# A helical minibinder against a Mesorhizobium GFA family protein

A methionine projects from a helix of the target, a GFA family protein from Mesorhizobium, and meets aromatic side chains of a 94-residue minibinder. Around it lie another methionine, a glycine-rich turn and a loop bearing a proline. All structures and binding effects described here are computed predictions, not experimental measurements.

Target sequence: MAHDPIDTLGKATRHNMLVKAECSCGNVRYCRSADLMMVYGGGADPLKLKFDCSRCKPQITITLLEVHPEHLPKRLMIHKPMKGPDGKIHWHTERFRG

Starting binder: MSEKELREVKRWAKRIIREFERLVREFEKIAYMKEARKYLRMARNQLKLLRMFLRDLEEYGEYLSVESVRAYLRFHANYARELRRILRKLKRRA

The predicted pose of the binder on its target:
């Protein structure tokens, strides 16, 4: 059985996937693929995105997740990037509602 | 987003792209001024980003929130208006 790899943010967005970025220090962030696509482009590989950890310069593990409510934290916070007028990316959090 | 909404935001994106194309041409005419060269680079960069965004909108727009897309386009429309104002200011000084 062959699988089409989900190797772009566009594909991940089509499948309504979350991107989980886990720092070796234990810090975990979840993002909607669609939100990332608005900033990084639909052709970007979600597994090659760069996430900085403010406390350390650690290895970041990136995982694509399907949205399954029974498998996600009940009070999940989503990190959303926004590109400001200065050209820098600023991050905001919001409650995941589905 | 709906198909109607997608058509509307694509039209808007194309209008903004055309304005940035005009801005680039106008800043090129005054690029002998050092200050204008900075804004020319900014306009060219914004045009590249908008063209990439339009391609993503055409391919993935149905999966995007119309409110998020409208906010993105409003930001770039405001940016174009600011560059237009700067262009007028520089032309008066030339």
């Amino acid at each position: 059985m062959a699988h089409d790899p989900i190797d772009t943010l566009g594909k991940a967005t089509r499948h309504n996937m979350l991107v989980k970025a886990e720092c070796s220090c234990g810090n975990v962030r979840y993002c909607r693929s669609a939100d990332l696509m608005m900033v990084y482009g639909g052709g970007a590989d979600p597994l090659k995105l760069k996430f900085d950890c403010s406390r350390c310069k650690p290895q970041i593990t990136i995982t694509l997740l399907e949205v399954h409510p029974e498998h996600l934290p009940k009070r999940l916070m989503i990190h959303k990037p926004m590109k400001g007028p200065d050209g820098k990316i600023h991050w905001h959090t919001e409650r995941f509602r589905g | 987003m709906s198909e109607k909404e997608l058509r509307e935001v694509k039209r808007w994106a194309k209008r903004i792209i055309r304005e940035f194309e005009r801005l680039v041409r106008e800043f090129e005419k005054i690029a002998y001024m050092k200050e204008a060269r900075k804004y020319l680079r900014m306009a060219r960069n914004q045009l590249k980003l908008l063209r990439m965004f339009l391609r993503d909108l055409e391919e993935y727009g149905e999966y995007l929130s119309v409110e998020s897309v409208r906010a993105y386009l409003r930001f770039h429309a405001n940016y174009a208006r600011e560059l237009r104002r700067i262009l007028r200011k520089l032309k008066r000084r030339a």

That methionine is Met38, and the binder initially covers it with Phe53 from helix 2 and Tyr72 from helix 3. Each design is made from, and compared with, the best design so far.

## Around the turn between helices 2 and 3

Glu67→Arg reverses the charge of a helix 3 residue that has no lasting contact with the target. It leaves an equally good predicted binder and is not kept. The arginine finds no steady partner either, although binder Ser68 now rests against target Met38.

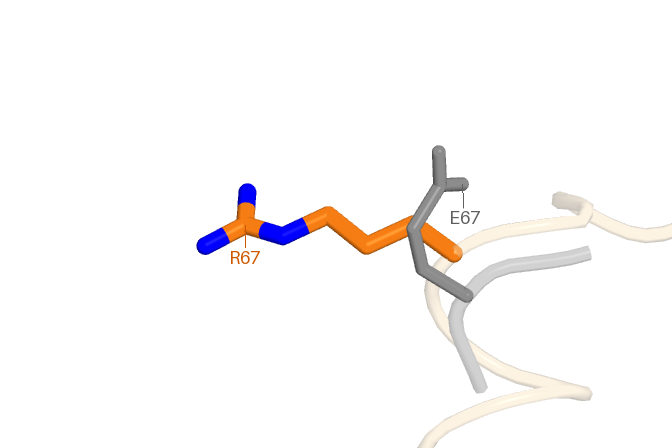
Glu67→Arg, with the old side chain gray and the new one orange; target residues, blue in close-ups, are too distant to appear here. Only one of the repeated predictions is pictured each time, with dashes for its possible hydrogen bonds; some don't hold up in repeat predictions, and the text doesn't count them.

Asp56→Lys replaces a helix 2 carboxylate that hydrogen-bonds to the backbone of target Gly42: a worse binder in prediction. The complex can no longer be modelled with confidence. Lysine's side chain cannot accept a hydrogen bond from a backbone amide, which may be why.

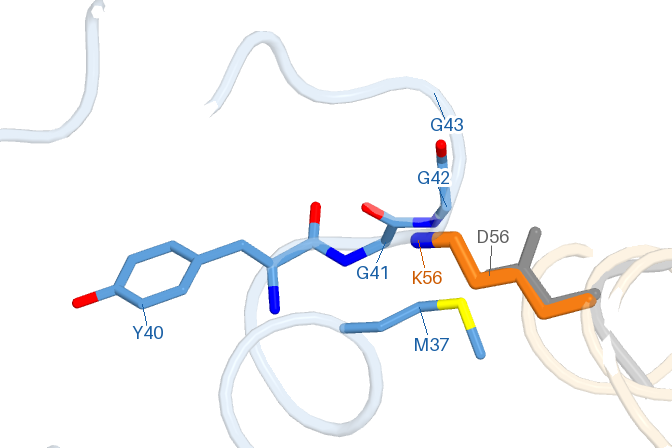
Asp56→Lys, overlaid on the earlier design's pose, beside target Met37 and Tyr40 through Gly43.

If the binder takes on Tyr63→Gly, removing the ring that lies against target Arg14, its predicted engagement is impaired. Its placement becomes uncertain; glycine probably both gives up that packing and loosens the end of helix 2.

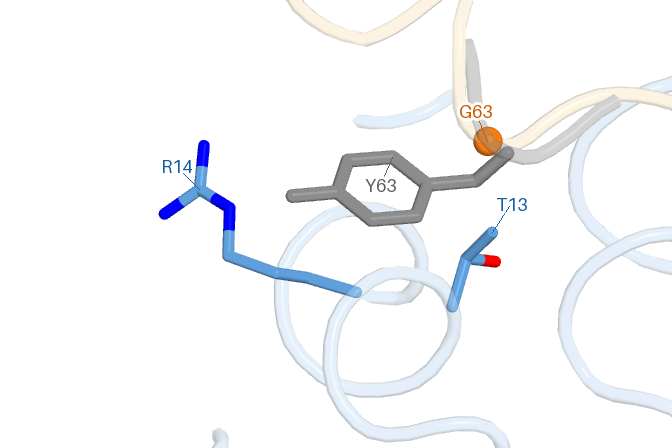
Tyr63→Gly, overlaid on the earlier design's pose, with target Thr13 and Arg14.

Leu64→Met changes a loop residue that touches target Ala34 and Met37. It leaves a stronger predicted binder and is carried forward. Met64 lies across target Met37 and Met38, and binder Ser68 gains a hydrogen bond to target Lys80. A longer, unbranched chain plausibly moulds better to the paired methionines.

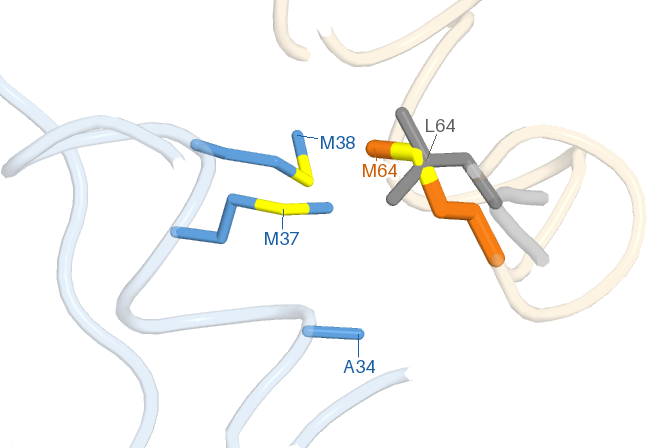
Leu64→Met with target Ala34, Met37 and Met38.

## Along helix 2

Met42→Tyr alters a residue that only grazes target Pro85: a better binder in prediction, and the new best design so far. The tyrosine covers target Pro85 and Asp86, while binder Tyr72 gains a hydrogen bond to the backbone of target Met38. Aromatic faces stack well on proline, a likely source of the gain.

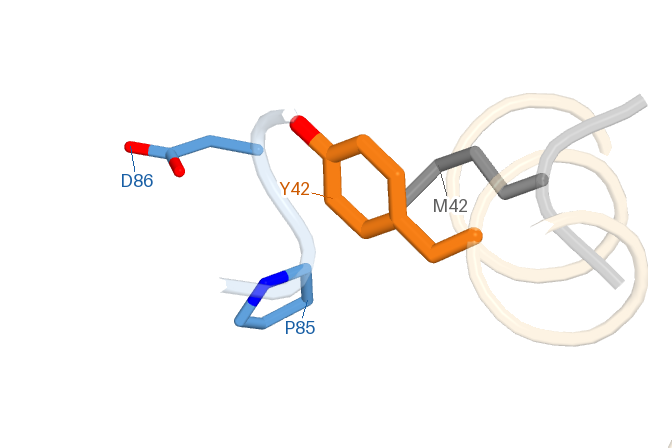
Met42→Tyr with target Pro85 and Asp86.

Tyr60→Leu/Ser68→Asp replaces the ring lying on target Gly10 and Met37 and the hydroxyl bonded to target Lys80. With this pair, engagement is expected to be severely impaired. No reliable binding mode emerges. Leucine may be too small to replace the ring, but this design cannot separate the substitutions.

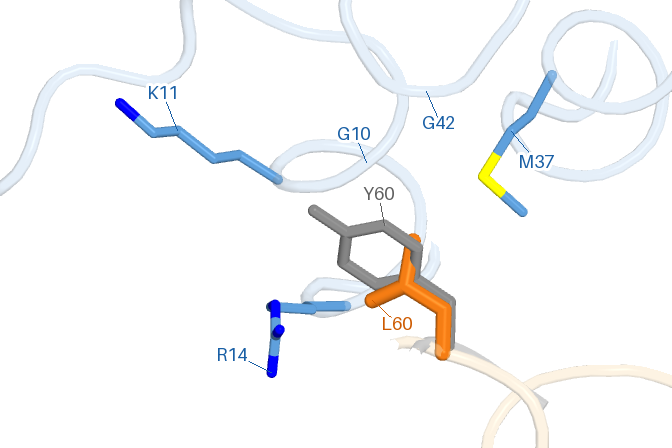
Tyr60→Leu with target Gly10, Lys11, Arg14, Met37 and Gly42.

Met52→Ile/Phe53→Tyr changes the methionine resting on target Tyr40 and Gly41 and the ring on target Met38. It leaves a much weaker predicted binder. Tyr53 still meets Met38, whereas Ile52 loses steady contact. Isoleucine's shorter reach is a plausible cause, though the added hydroxyl could also contribute.

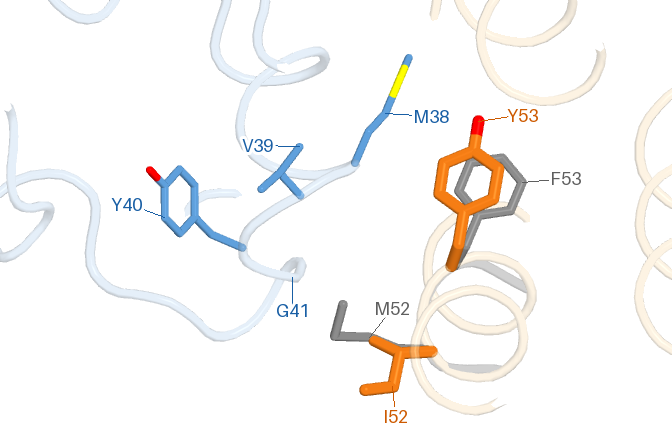
Met52→Ile/Phe53→Tyr with target Met38 through Gly41.

Gly61→Ala adds a methyl near the end of helix 2, at a position without steady target contact: a worse binder by prediction. Ala61 also stays off the target, yet binder Tyr42 loses target Pro85 and binder Phe75 picks up target Lys83 and Gly84. The contacts offer no clear explanation; perhaps glycine eases the nearby turn.

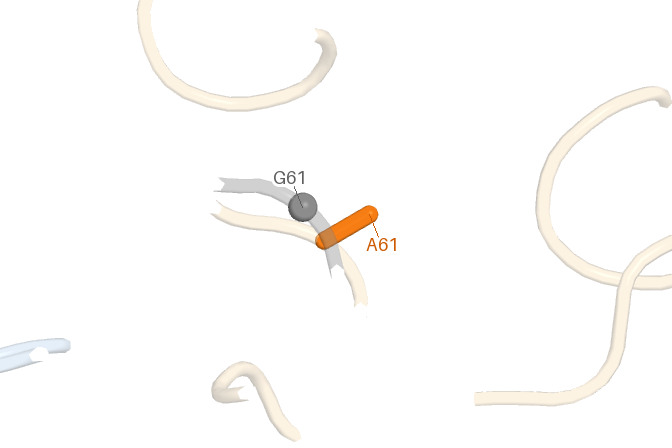
Gly61→Ala, with no target residue near enough to draw.

If the binder takes on Met52→Leu alone, again changing the contact with target Tyr40 and Gly41, its predicted engagement is greatly impaired. Like isoleucine, leucine fails to hold on to the target. Hydrophobicity seems insufficient here without methionine's length and flexibility.

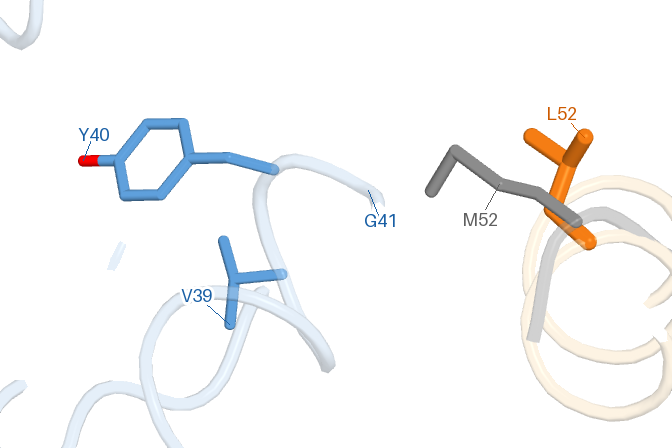
Met52→Leu with target Val39, Tyr40 and Gly41.

Tyr42→Ile/Asp56→Met removes the ring on target Pro85 and Asp86, along with the aspartate that bonds to target Gly42 and by now also touches Met37. It leaves a far weaker predicted binder, with no dependable placement. Losing anchors at well-separated points on helix 2 could explain this, though their shares are unknown.

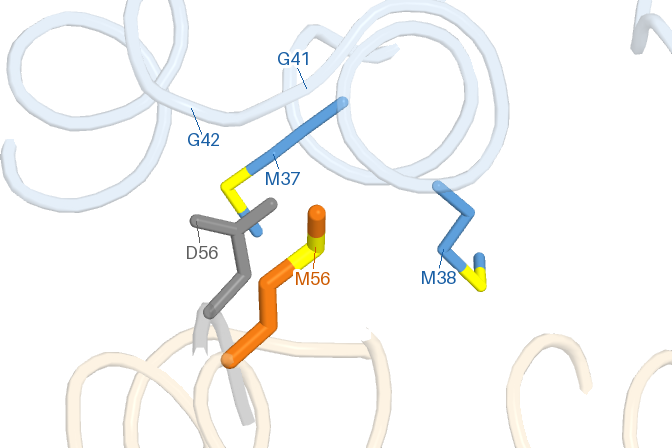
Asp56→Met with target Met37, Met38, Gly41 and Gly42.

## Helix 3 and the target's proline loop

Phe75→Lys/Tyr79→Arg puts positive charges in place of rings lying on target Met82 and Pro85, respectively: a much worse binder in prediction. The model cannot settle on a complex. Presumably these nonpolar surfaces offer little to repay stripping water from charged groups.

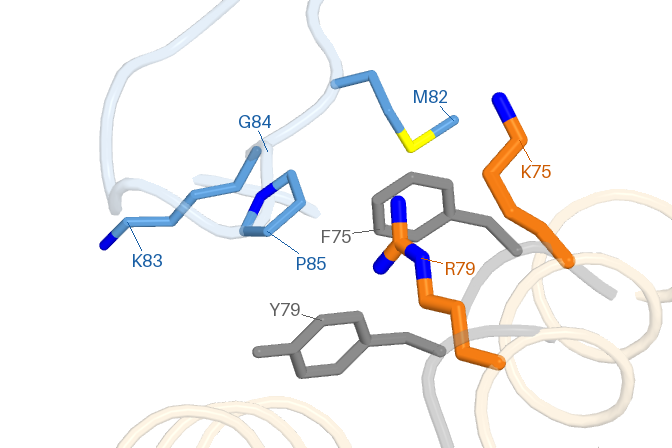
Phe75→Lys/Tyr79→Arg with target Met82 through Pro85.

Asp56→Glu/Tyr72→Val lengthens the carboxylate at target Met37 and Gly42, and shrinks the residue that covers target Met38 and Met82 and bonds to the Met38 backbone. If the binder takes on both, engagement is expected to fall sharply. The binding mode is again unresolved; glutamate may overshoot the turn, valine may leave a gap, or both.

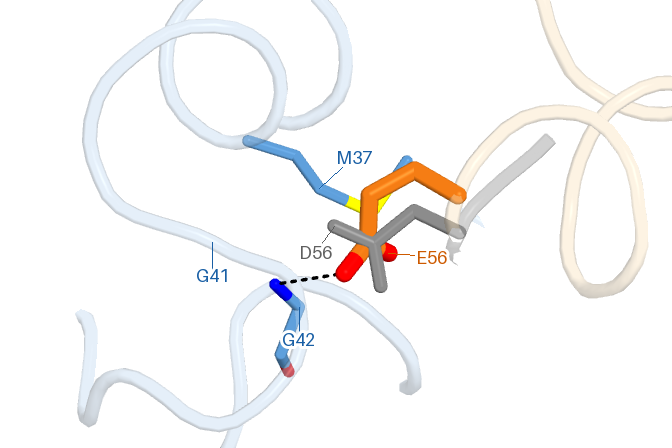
Asp56→Glu with target Met37, Gly41 and Gly42.

Tyr72→Phe removes only the hydroxyl from that same ring on target Met38 and Met82. It leaves a stronger predicted binder and is kept. Phe72 stays on Met38, without the hydrogen bond or the Met82 contact. Lost contacts do not explain a gain, but the hydroxyl may have cost more to bury than its bond returned.

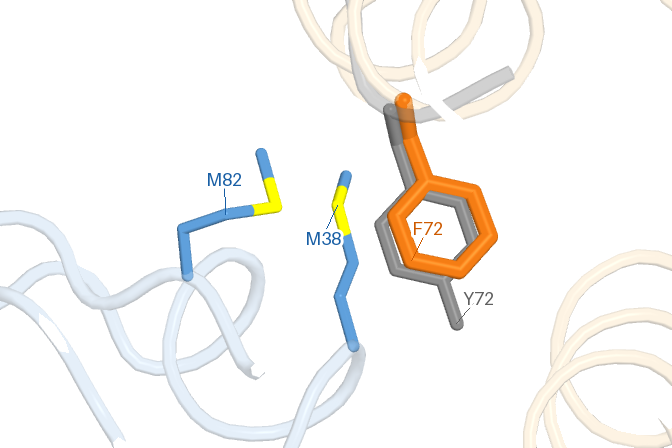
Tyr72→Phe with target Met38 and Met82.

Gln46→Met/Glu67→Arg changes a helix 2 amide lying on target Pro85 and the unengaged glutamate of helix 3: a better predicted binder, and both substitutions are carried forward. Met46 remains on Pro85, while Arg67 just brushes target Glu94. A nonpolar partner for the proline is the likelier cause, since Arg67 alone made no difference earlier, but Met46 is not tested by itself.

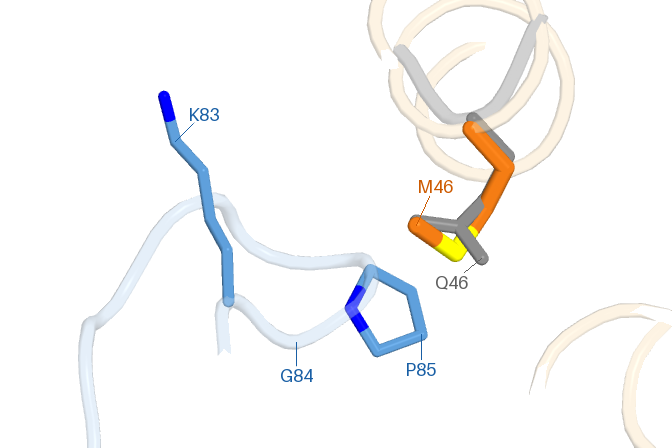
Gln46→Met with target Lys83, Gly84 and Pro85.

## Polar contacts beside the target's methionines

Asp56→Asn/Ser68→Asp neutralizes the residue at target Met37 and Gly42, and puts a charge where serine now only skims target Asp35, Met38 and Lys80. With both, predicted engagement is impaired. Asn56 still touches Met37 and bonds to the backbones of Met37 and Gly42, while Asp68 forms a salt bridge with Lys80 but sits near the like charge of Asp35. Target Val39 trades binder Leu49 for Met52. Either the lost charge or the new repulsion could be responsible.

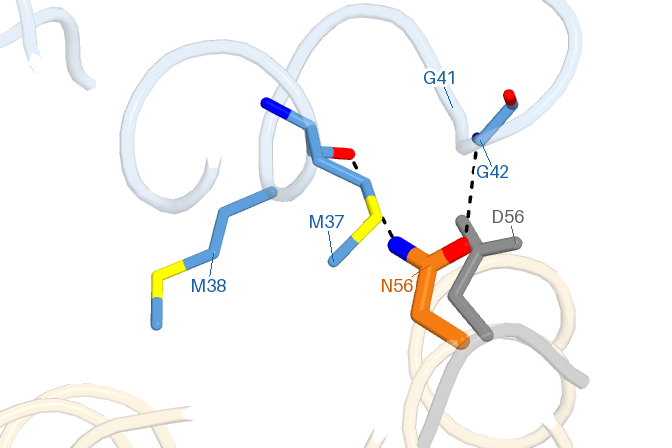
Asp56→Asn with target Met37, Met38, Gly41 and Gly42.

Asp56→His brings a ring to the same spot on target Met37 and Gly42. It leaves a much weaker predicted binder. His56 keeps those contacts and adds target Gly41, and target Arg14 gains a salt bridge from binder Glu59 and packing from Tyr60. However, binder Leu49 loses target Val39 and Lys83, and binder Met52 loses target Tyr40. The bulkier residue may tilt helix 2 away from packing that matters more.

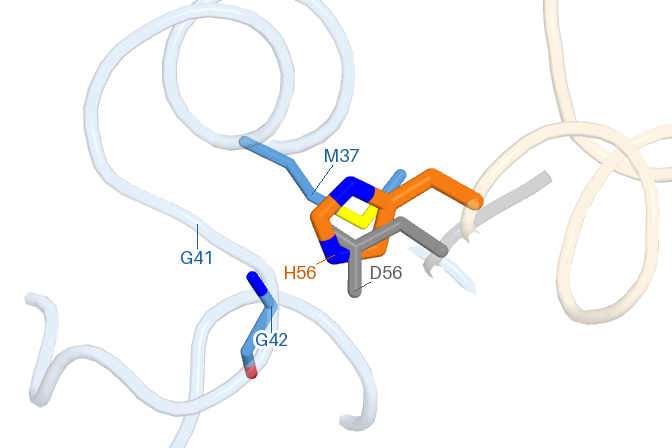
Asp56→His with target Met37, Gly41 and Gly42.

Ser68→Asp alone revisits the light contact with target Asp35, Met38 and Lys80: no appreciable change in predicted binding, so serine stays. The salt bridge to Lys80 and the close approach to Asp35 both return, and probably cancel. This points to Asn56 as the liability in its paired design and, less directly, to Leu60 in the earlier pair.

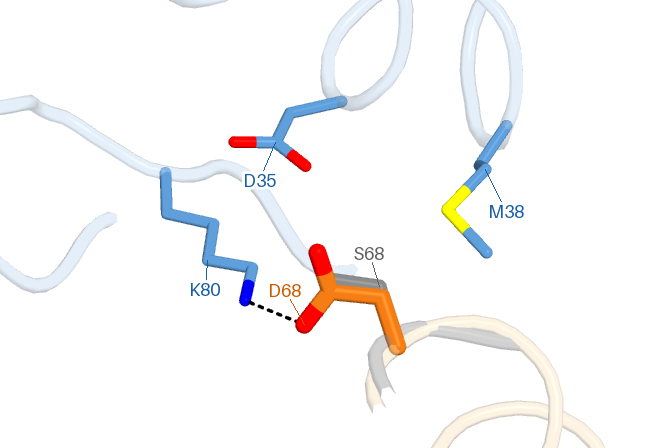
Ser68→Asp with target Asp35, Met38 and Lys80.

## The whole interface

The best design overall carries Met42→Tyr/Gln46→Met/Leu64→Met/Glu67→Arg/Tyr72→Phe. It is predicted to bind far better than the starting design, and its interface is modelled with confidence.

Final binder: MSEKELREVKRWAKRIIREFERLVREFEKIAYMKEARKYLRYARNMLKLLRMFLRDLEEYGEYMSVRSVRAFLRFHANYARELRRILRKLKRRA

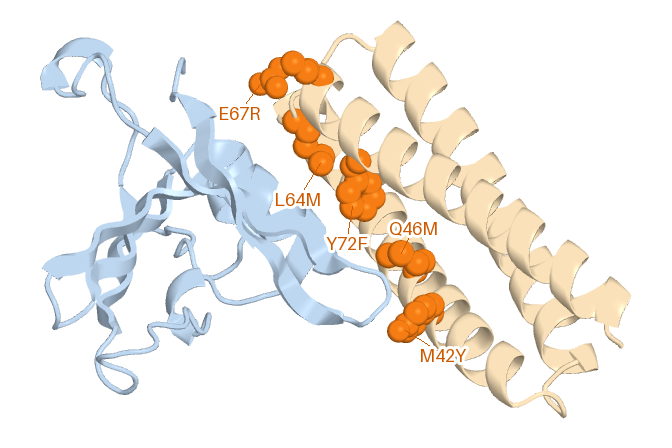
The final complex, with the target pale blue, the binder pale orange and the side chains that differ from the start as orange spheres.

The predictions favor a nonpolar cover over target Met37 and Met38, supplied by binder Phe53, Tyr60, a flexible Met64 and a ring without a hydroxyl at position 72. Around target Pro85 they favor an aromatic residue at binder position 42, alongside Met46 and Tyr79, with Asn45 bonding to the proline's backbone. Binder Phe75 covers target Met82, binder Leu49 spans target Val39 and Lys83, and binder Tyr63 lies on target Thr13 and Arg14.

At the target's glycine-rich turn, the modelled preferences are narrow: methionine at binder position 52 and aspartate at 56, where every design with a replacement fares worse. Glycine is preferred to alanine at binder position 61, while 67 and 68 tolerate the charge changes tried. The predictions argue against shorter, branched chains at 52, extra bulk or loss of the negative charge at 56, and exchanging the interface's aromatic rings for small or charged side chains.